# Side-chain replacements in a minibinder against a DUF4412 protein

The target was a DUF4412 domain-containing protein from Caulobacteraceae.

Target sequence: MDPRSRRFLNVFAAAVALAALAAPGRAQAPRMAPDFYMTVAVAGFERPMEVRQSGLKRRTDVATGAVVQTFIADRTRGVLTVMTAAGRRRLAILFPLPQQEANAPLPLDMSMFAEARLNRVGAANVAGRPCTVWRYSGYVGSNGTACATADGVVLQFKPDGRRTPLFQATAITFARQDPTWFNVPPDYQMAVLPGVGGNAPALRAPAAPAVPAR

Starting binder sequence: MISEEKWKEVIKKVNKLRKKIEKEDGSDEAIILLAYLDYLMFQIFFYGGSEKYEEEFEKFSKKVEKKL

Co-folded model of the target and the binder:
Amino acid sequence: MDPRSRRFLNVFAAAVALAALAAPGRAQAPRMAPDFYMTVAVAGFERPMEVRQSGLKRRTDVATGAVVQTFIADRTRGVLTVMTAAGRRRLAILFPLPQQEANAPLPLDMSMFAEARLNRVGAANVAGRPCTVWRYSGYVGSNGTACATADGVVLQFKPDGRRTPLFQATAITFARQDPTWFNVPPDYQMAVLPGVGGNAPALRAPAAPAVPAR
Amino acid sequence: MISEEKWKEVIKKVNKLRKKIEKEDGSDEAIILLAYLDYLMFQIFFYGGSEKYEEEFEKFSKKVEKKL
């Protein structure tokens, strides 16, 4: 059990007791950002990643040479799908999506810092968008800065000790993302991780695509 | 967090395996294991510095090499 978590909870618990008459116990959860499409420069990758997000779903496309890897995080179902396209092969593999690792692979949502300490330290402009610069302490055992929009989209993430940001948005467009971006296309074969004793869950084939809500 | 140099090392290793699979028309098993390596790579990036994820990455990279 992390002593910083206990200290934080103790202070927050005292404040919550006094504020229980006026507001919910925890700080209000961040509002969902509007749908967006974003390109992100990530340290160590030669090409920007493409990110699409709508509500609790996020698609991240990573291209290296002729191979495209797609990560579809679906927090409504708790599933991460990894799609691989190489040559004529189209394979999709499902993994459980642990809540603390939501929206893998990048911490693009300020709610990821919910258990870290945050201090507002300035403002900046990233990818043509104003963002608030936060100093975070205690995220995955590290400290650093993150610049986030008012809607909580992290446009720049720079852990301490790095010369350059770990990632930085190069462009962002707030626009509706067609729900079909978050589905596995029918030409992908669902696959099970072979011969891996207990190290990764073998995933069942996904249910049929959800019927759109009316 | 994982160092920038270690990040580049991990990416280079995965890209090398991916290129071999592409060039040699690797088996479905090798491609599936590579997808698991991609998942582990992003866990390392997201939660960098975890020896458990790094150990598992090294273990599975060797499995991919054996399946080429």

All structures and effects described here were computed, not measured, and real binding may differ.

1. Relative to the starting binder, the first working design, replacing tyrosine 47 with arginine made the predicted interaction neither stronger nor weaker. Tyr47, on helix 2, lay against target Gln100. Arginine kept that contact and added a hydrogen bond to the Gln100 backbone, which perhaps only repaid the cost of displacing water. Tyrosine stayed.

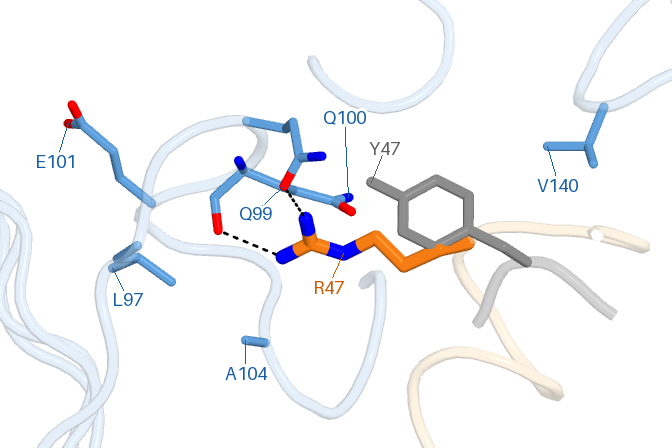
Tyrosine 47 (gray) to arginine (orange), with target residues including Gln100 and Glu101 in blue. Here and below, any dashes link polar atoms that lie close in one sampled model; the text goes by what most predictions agree on, which may be fewer bonds.

2. When glutamate 22 to aspartate and glutamate 56 to aspartate were introduced, modelled binding was essentially unchanged. On helix 1, Asp22 rested against target Ala66, which Glu22 had only grazed. On helix 3, the shorter Asp56 lost touch with target Asn199. These small changes may have offset each other, and neither replacement was kept.

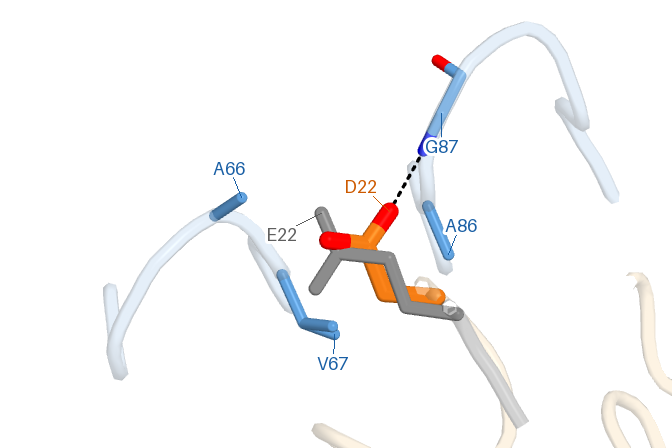
Glutamate 22 to aspartate, beside target Ala66 and Val67.

3. Applied to the working design, tyrosine 39 to isoleucine with glutamine 43 to glycine was neutral for predicted binding. Both positions lay on helix 2. Ile39 retained the tyrosine's contacts with target Leu80 and Phe95 and also reached Val82, while neither residue at position 43 engaged the target steadily. Glycine tends to destabilize helices and might have masked a better hydrophobic fit. The pair was set aside.

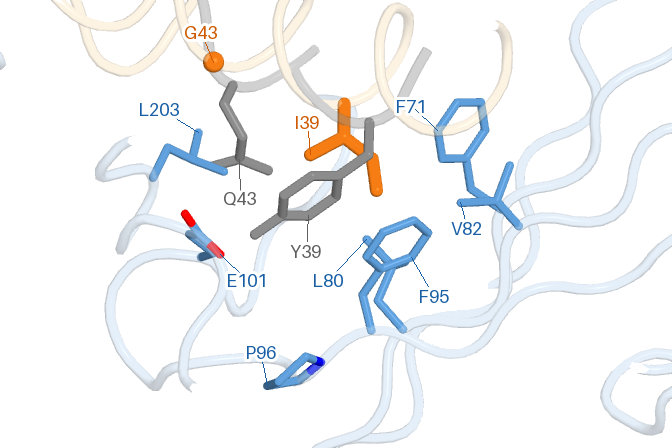
Tyrosine 39 to isoleucine and glutamine 43 to glycine, with target Leu80, Val82 and Phe95.

4. The next mutant, lysine 59 to methionine, was predicted to bind about as strongly as the working design. Lys59, on helix 3, merely brushed target Asn199, and methionine found no lasting partner, suggesting that this position contributed little. Lysine was retained.

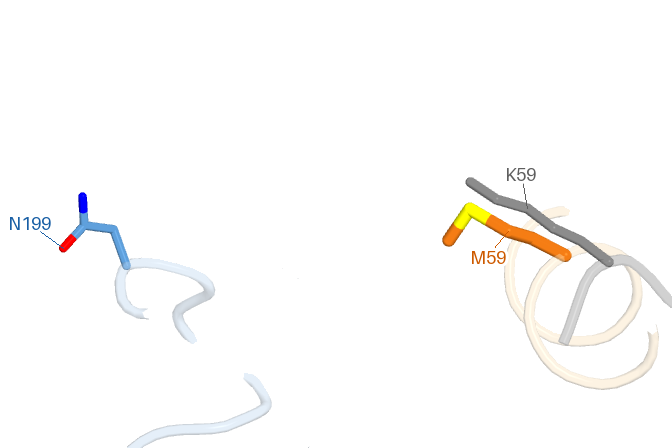
Lysine 59 to methionine, near target Asn199.

5. Against the working design, the mutant combining isoleucine 31 to glutamate and tyrosine 47 to serine lost on predicted affinity. Ile31, on helix 2, had nestled among target Thr84, Arg89 and Leu91, whereas glutamate touched only Arg89 and formed no salt bridge. Ser47 gave up target Gln100, and the binder shifted. A charge probably suited the partly hydrophobic site poorly, although either replacement could have caused the loss. Both were dropped.

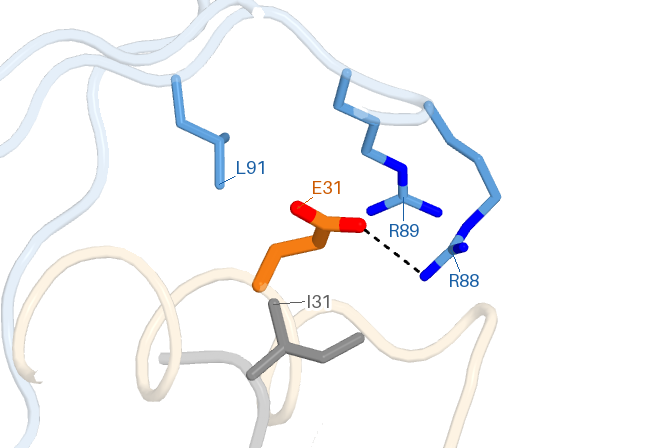
Isoleucine 31 to glutamate near target Arg89 and Leu91, with the old binder overlaid on the new pose.

6. For isoleucine 21 to alanine, the computed binding outlook was positive. Ile21, on helix 1, had no stable target contact, and alanine only skimmed target Ala86, so local contacts did not explain the gain. Farther away, binder Met1 and Ile2 met target Pro105, and Met1 also reached Val140, while binder Asp25 lost its salt bridge to target Arg89. This mutant became the working design.

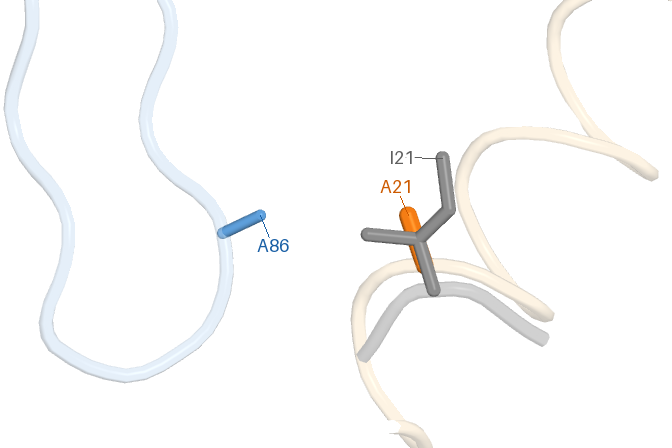
Isoleucine 21 to alanine, beside target Ala86.

7. Relative to the working design, isoleucine 11 to tyrosine with phenylalanine 42 to glutamine made the predicted interaction far weaker. On helix 1, Tyr11 kept target Phe45 but lost Gly44. On helix 2, Gln42 kept target Phe71 but lost Leu80. The binder moved, plausibly because tyrosine was too bulky or glutamine too polar for these hydrophobic surfaces. Neither replacement was carried forward.

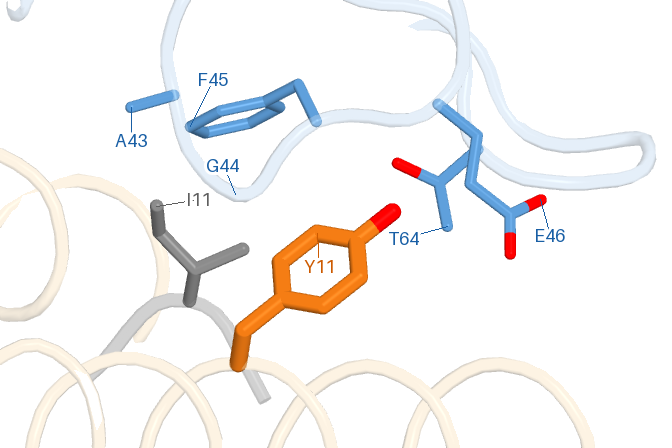
Isoleucine 11 to tyrosine, with target Gly44 and Phe45.

8. When leucine 34 to tyrosine was introduced, modelled binding was greatly weakened. Leu34, on helix 2, had made no persistent target contact. Tyrosine reached target Val67 and Thr84, but the binder was displaced. The larger ring may have acted as a wedge, a reminder that added contacts need not mean a better fit. Leucine stayed.

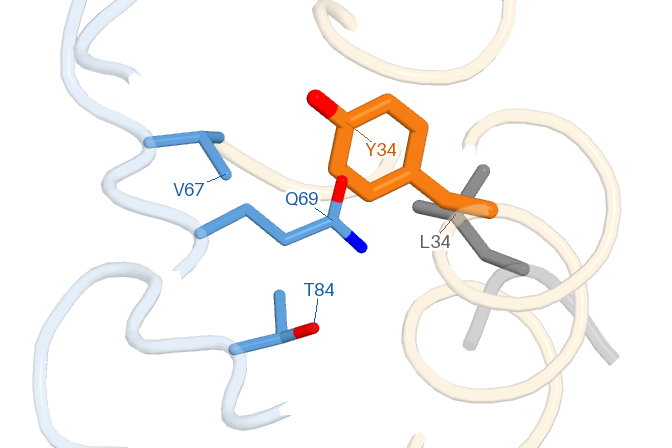
Leucine 34 to tyrosine, with target Val67, Gln69 and Thr84.

9. Applied together on helix 1, glutamate 4 to serine and glutamate 22 to phenylalanine disfavored predicted binding. Ser4 could not maintain the salt bridge to target Arg162. Phe22 extended the existing contact with target Val67 to Thr84 and Ala86, and the binder changed position. Either the lost charge pair or the added bulk could have been responsible, and both replacements were discarded.

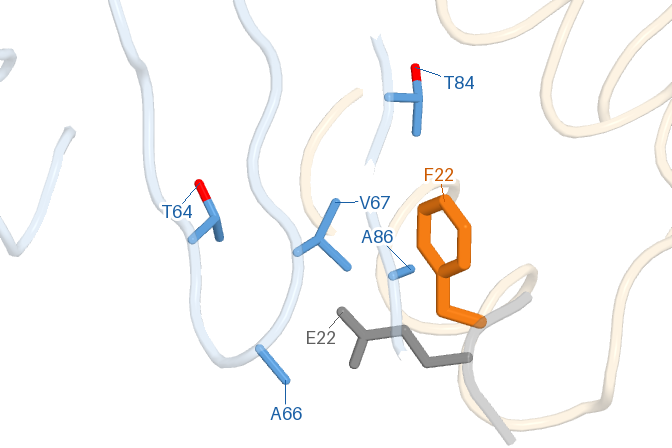
Glutamate 22 to phenylalanine, with target Val67, Thr84 and Ala86.

10. Glutamine 43 to phenylalanine was evaluated next, and this binder was expected to bind more weakly than the working design. Gln43 by now rested on target Pro98, whereas phenylalanine lay against target Glu101 in a shifted complex. A nonpolar ring was probably a poor neighbor for that carboxylate, so glutamine remained.

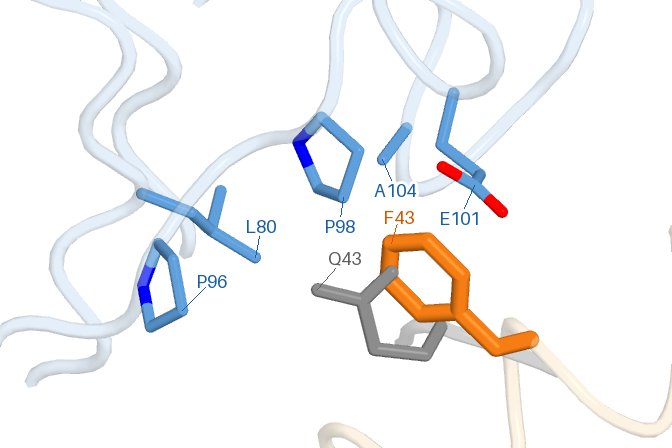
Glutamine 43 to phenylalanine, near target Pro98 and Glu101.

11. Against the working design, tryptophan 7 to arginine with tyrosine 47 to lysine tied on predicted affinity. On helix 1, Arg7 preserved a hydrogen bond to the backbone of target Ala43, but lost the ring's contacts with Val42, Pro105, Leu106 and Leu166 and approached the like-charged Arg162. Lys47 made only glancing contacts where tyrosine had met target Leu97 and Gln100. These apparent losses left the tie unexplained, and the pair was not adopted.

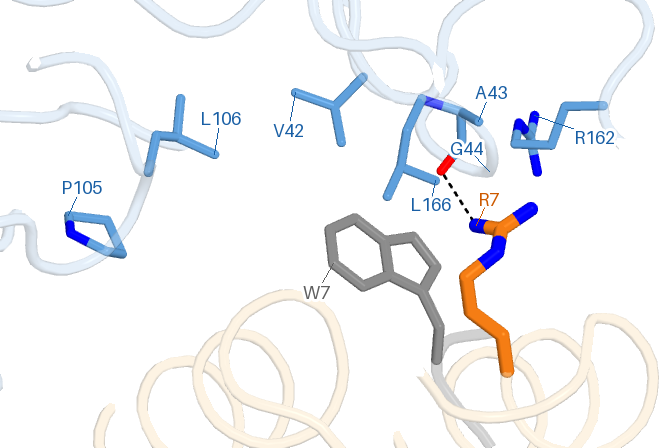
Tryptophan 7 to arginine, with target Ala43, Arg162 and Leu166.

12. The predicted outlook for phenylalanine 60 to methionine was neutral. Phe60, on helix 3, had leaned on target Val196, and methionine let that contact go. As at positions 56 and 59, contact with this target loop seemed dispensable. The working design was unchanged.

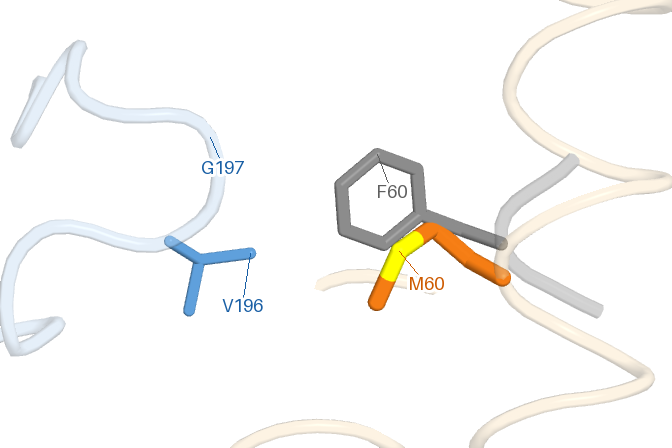
Phenylalanine 60 to methionine, near target Val196 and Gly197.

13. Relative to the working design, isoleucine 44 to leucine with glycine 48 to arginine made the computed interaction much weaker. Leu44 lost a faint contact with target Pro105. In the loop after helix 2, Gly48 had grazed target Glu101, Asn103 and Ala104, while arginine brushed Val140 as the binder moved. Such marginal contacts explained little, though the turn may have needed glycine's flexibility or small size. Both replacements were rejected.

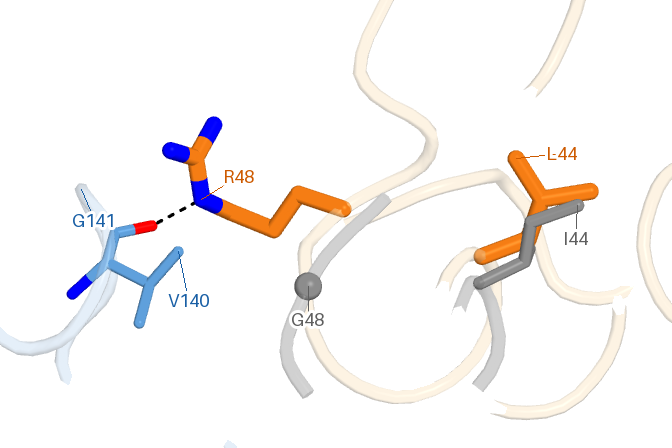
Glycine 48 to arginine and isoleucine 44 to leucine near target Val140 and Gly141, with the old binder overlaid on the new pose.

14. When arginine 18 to glutamine and tyrosine 39 to isoleucine were introduced, predicted binding improved. On helix 1, Gln18 preserved the hydrogen bond to target Thr64 while shedding arginine's contacts with Val67 and Gln69. Ile39 again added target Val82, suggesting that a branched aliphatic side chain suited these strands, although neither replacement was tested alone. The binder resettled and lost the Met1 and Ile2 contacts gained in mutant 6, which were apparently not essential. Both replacements joined Ala21 in the working design.

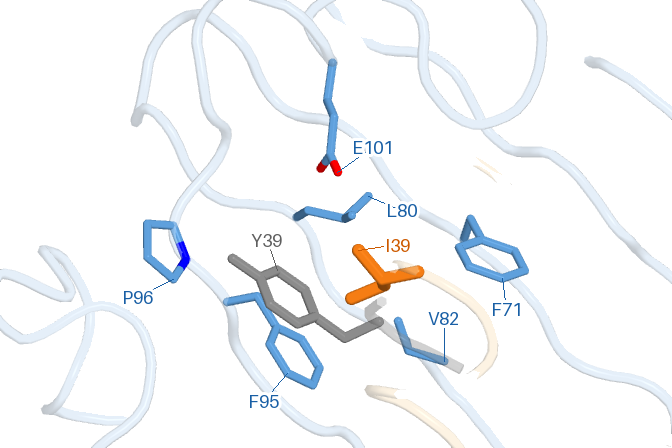
Tyrosine 39 to isoleucine, with target Leu80, Val82 and Phe95.

15. Applied to the working design, aspartate 25 to tryptophan with isoleucine 39 back to tyrosine strongly disfavored modelled binding. Asp25, in the loop before helix 2, had regained its salt bridge with target Arg89, and tryptophan offered no steady contact in its place. Tyr39 forfeited target Val82, and the binder shifted. Both losses may have mattered, and Asp25 and Ile39 stayed.

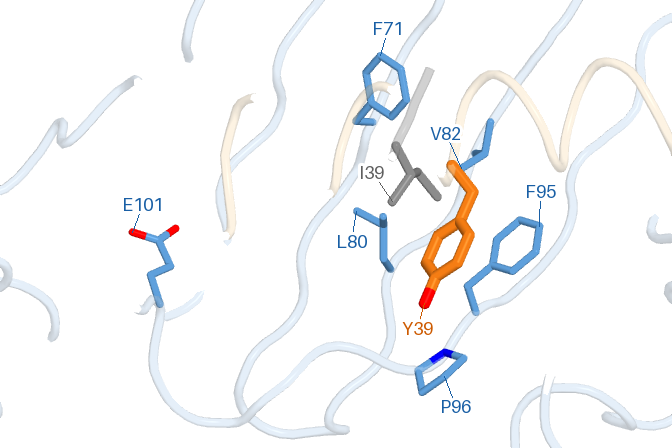
Isoleucine 39 to tyrosine, with target Leu80, Val82 and Phe95.

16. A mutant carrying asparagine 15 to glutamine and methionine 41 to tyrosine was predicted to bind far more weakly than the working design. On helix 1, Gln15 pressed more closely against target Thr64. On helix 2, Tyr41 met target Phe45, as methionine had. Elsewhere, binder Trp7 lost target Ala43 and Leu166, so one or both larger side chains may have pried neighboring surfaces apart. Neither was kept.

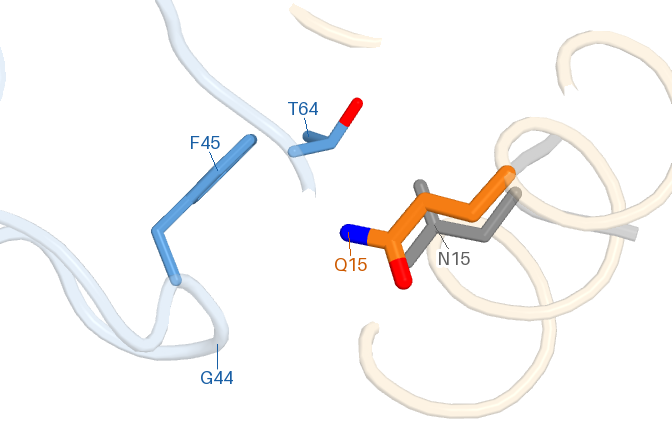
Asparagine 15 to glutamine, with target Gly44, Phe45 and Thr64.

17. Against the working design, tyrosine 36 to arginine tied on computed affinity. From helix 2, both side chains lay against target Phe95 and Leu193, so the aliphatic stem of arginine apparently stood in for the ring. Tyrosine was retained.

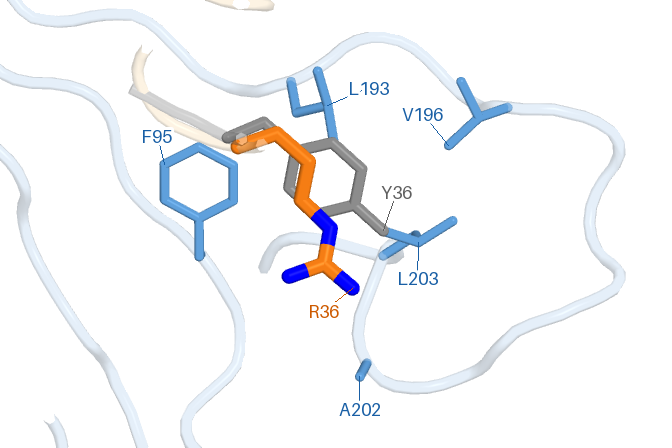
Tyrosine 36 to arginine, with target Phe95 and Leu193.

18. For glutamate 22 to aspartate with phenylalanine 45 to leucine, the predicted binding outlook was positive. Asp22 settled against target Val67, which glutamate had only skimmed. On helix 2, Leu45 kept a light touch on the target's own Phe45 and lost another on Leu166. Binder Met1 also gained a backbone hydrogen bond with target Val140. Asp22 had been part of a neutral pair in mutant 2, but in a different background, so neither replacement could claim the gain alone. Both were kept.

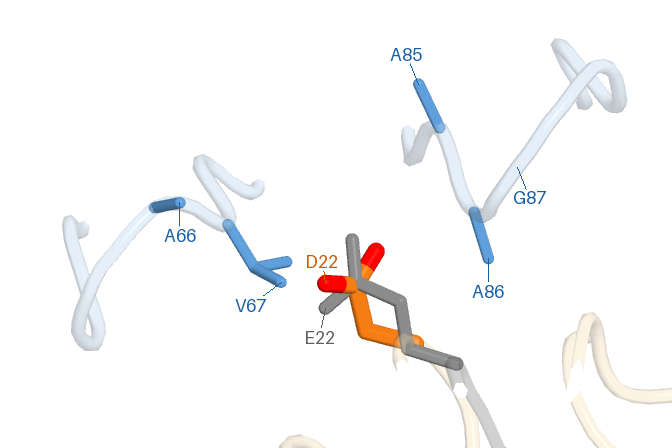
Glutamate 22 to aspartate, with target Ala66, Val67 and Ala86.

Mutant 18 was the best design overall. It carried Gln18, Ala21, Asp22, Ile39 and Leu45, and was predicted to bind far better than the starting binder, with a confidently modelled interface.

Final binder sequence: MISEEKWKEVIKKVNKLQKKADKEDGSDEAIILLAYLDILMFQILFYGGSEKYEEEFEKFSKKVEKKL

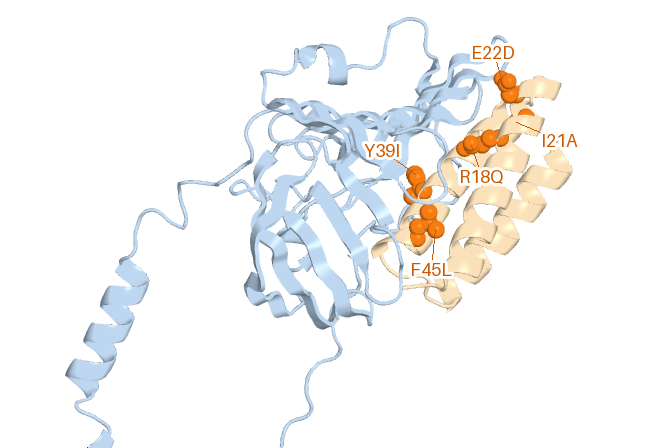
The final complex, with the target pale blue, the binder pale orange and side chains that differ from the start as orange spheres.

The predictions favored a hydrophobic face on helix 2 laid across the target's strands. Binder Ile31 covered target Thr84 and Leu91, the branched Ile39 fitted against target Leu80, Val82 and Phe95, and the aromatic Phe42 met target Met49 and Phe71. Nonaromatic, hydrophobic Ile11 and Met41 together engaged target Phe45. Binder Ile32, Ala35 and Phe46 extended this surface but were never varied.

Around that core, the favored designs placed acidic Asp25 and Asp28 by target Arg89, and offered hydrogen bonds from Gln18 to target Thr64 and Gln69 and from Asp38 to target Gln69. Every retained replacement made a side chain smaller. Binder positions 7, 36, 47, 56, 59 and 60 accepted some alternatives without predicted gain.

The predictions argued most directly against tyrosine at binder position 34 and phenylalanine at 43. With less certainty, because the replacements came in pairs, they also discouraged polar residues at 31 and 42, large rings at 11, 22, 25 and 41, and the loss of Glu4 or Gly48. Overall, they favored compact, closely fitting side chains over added bulk.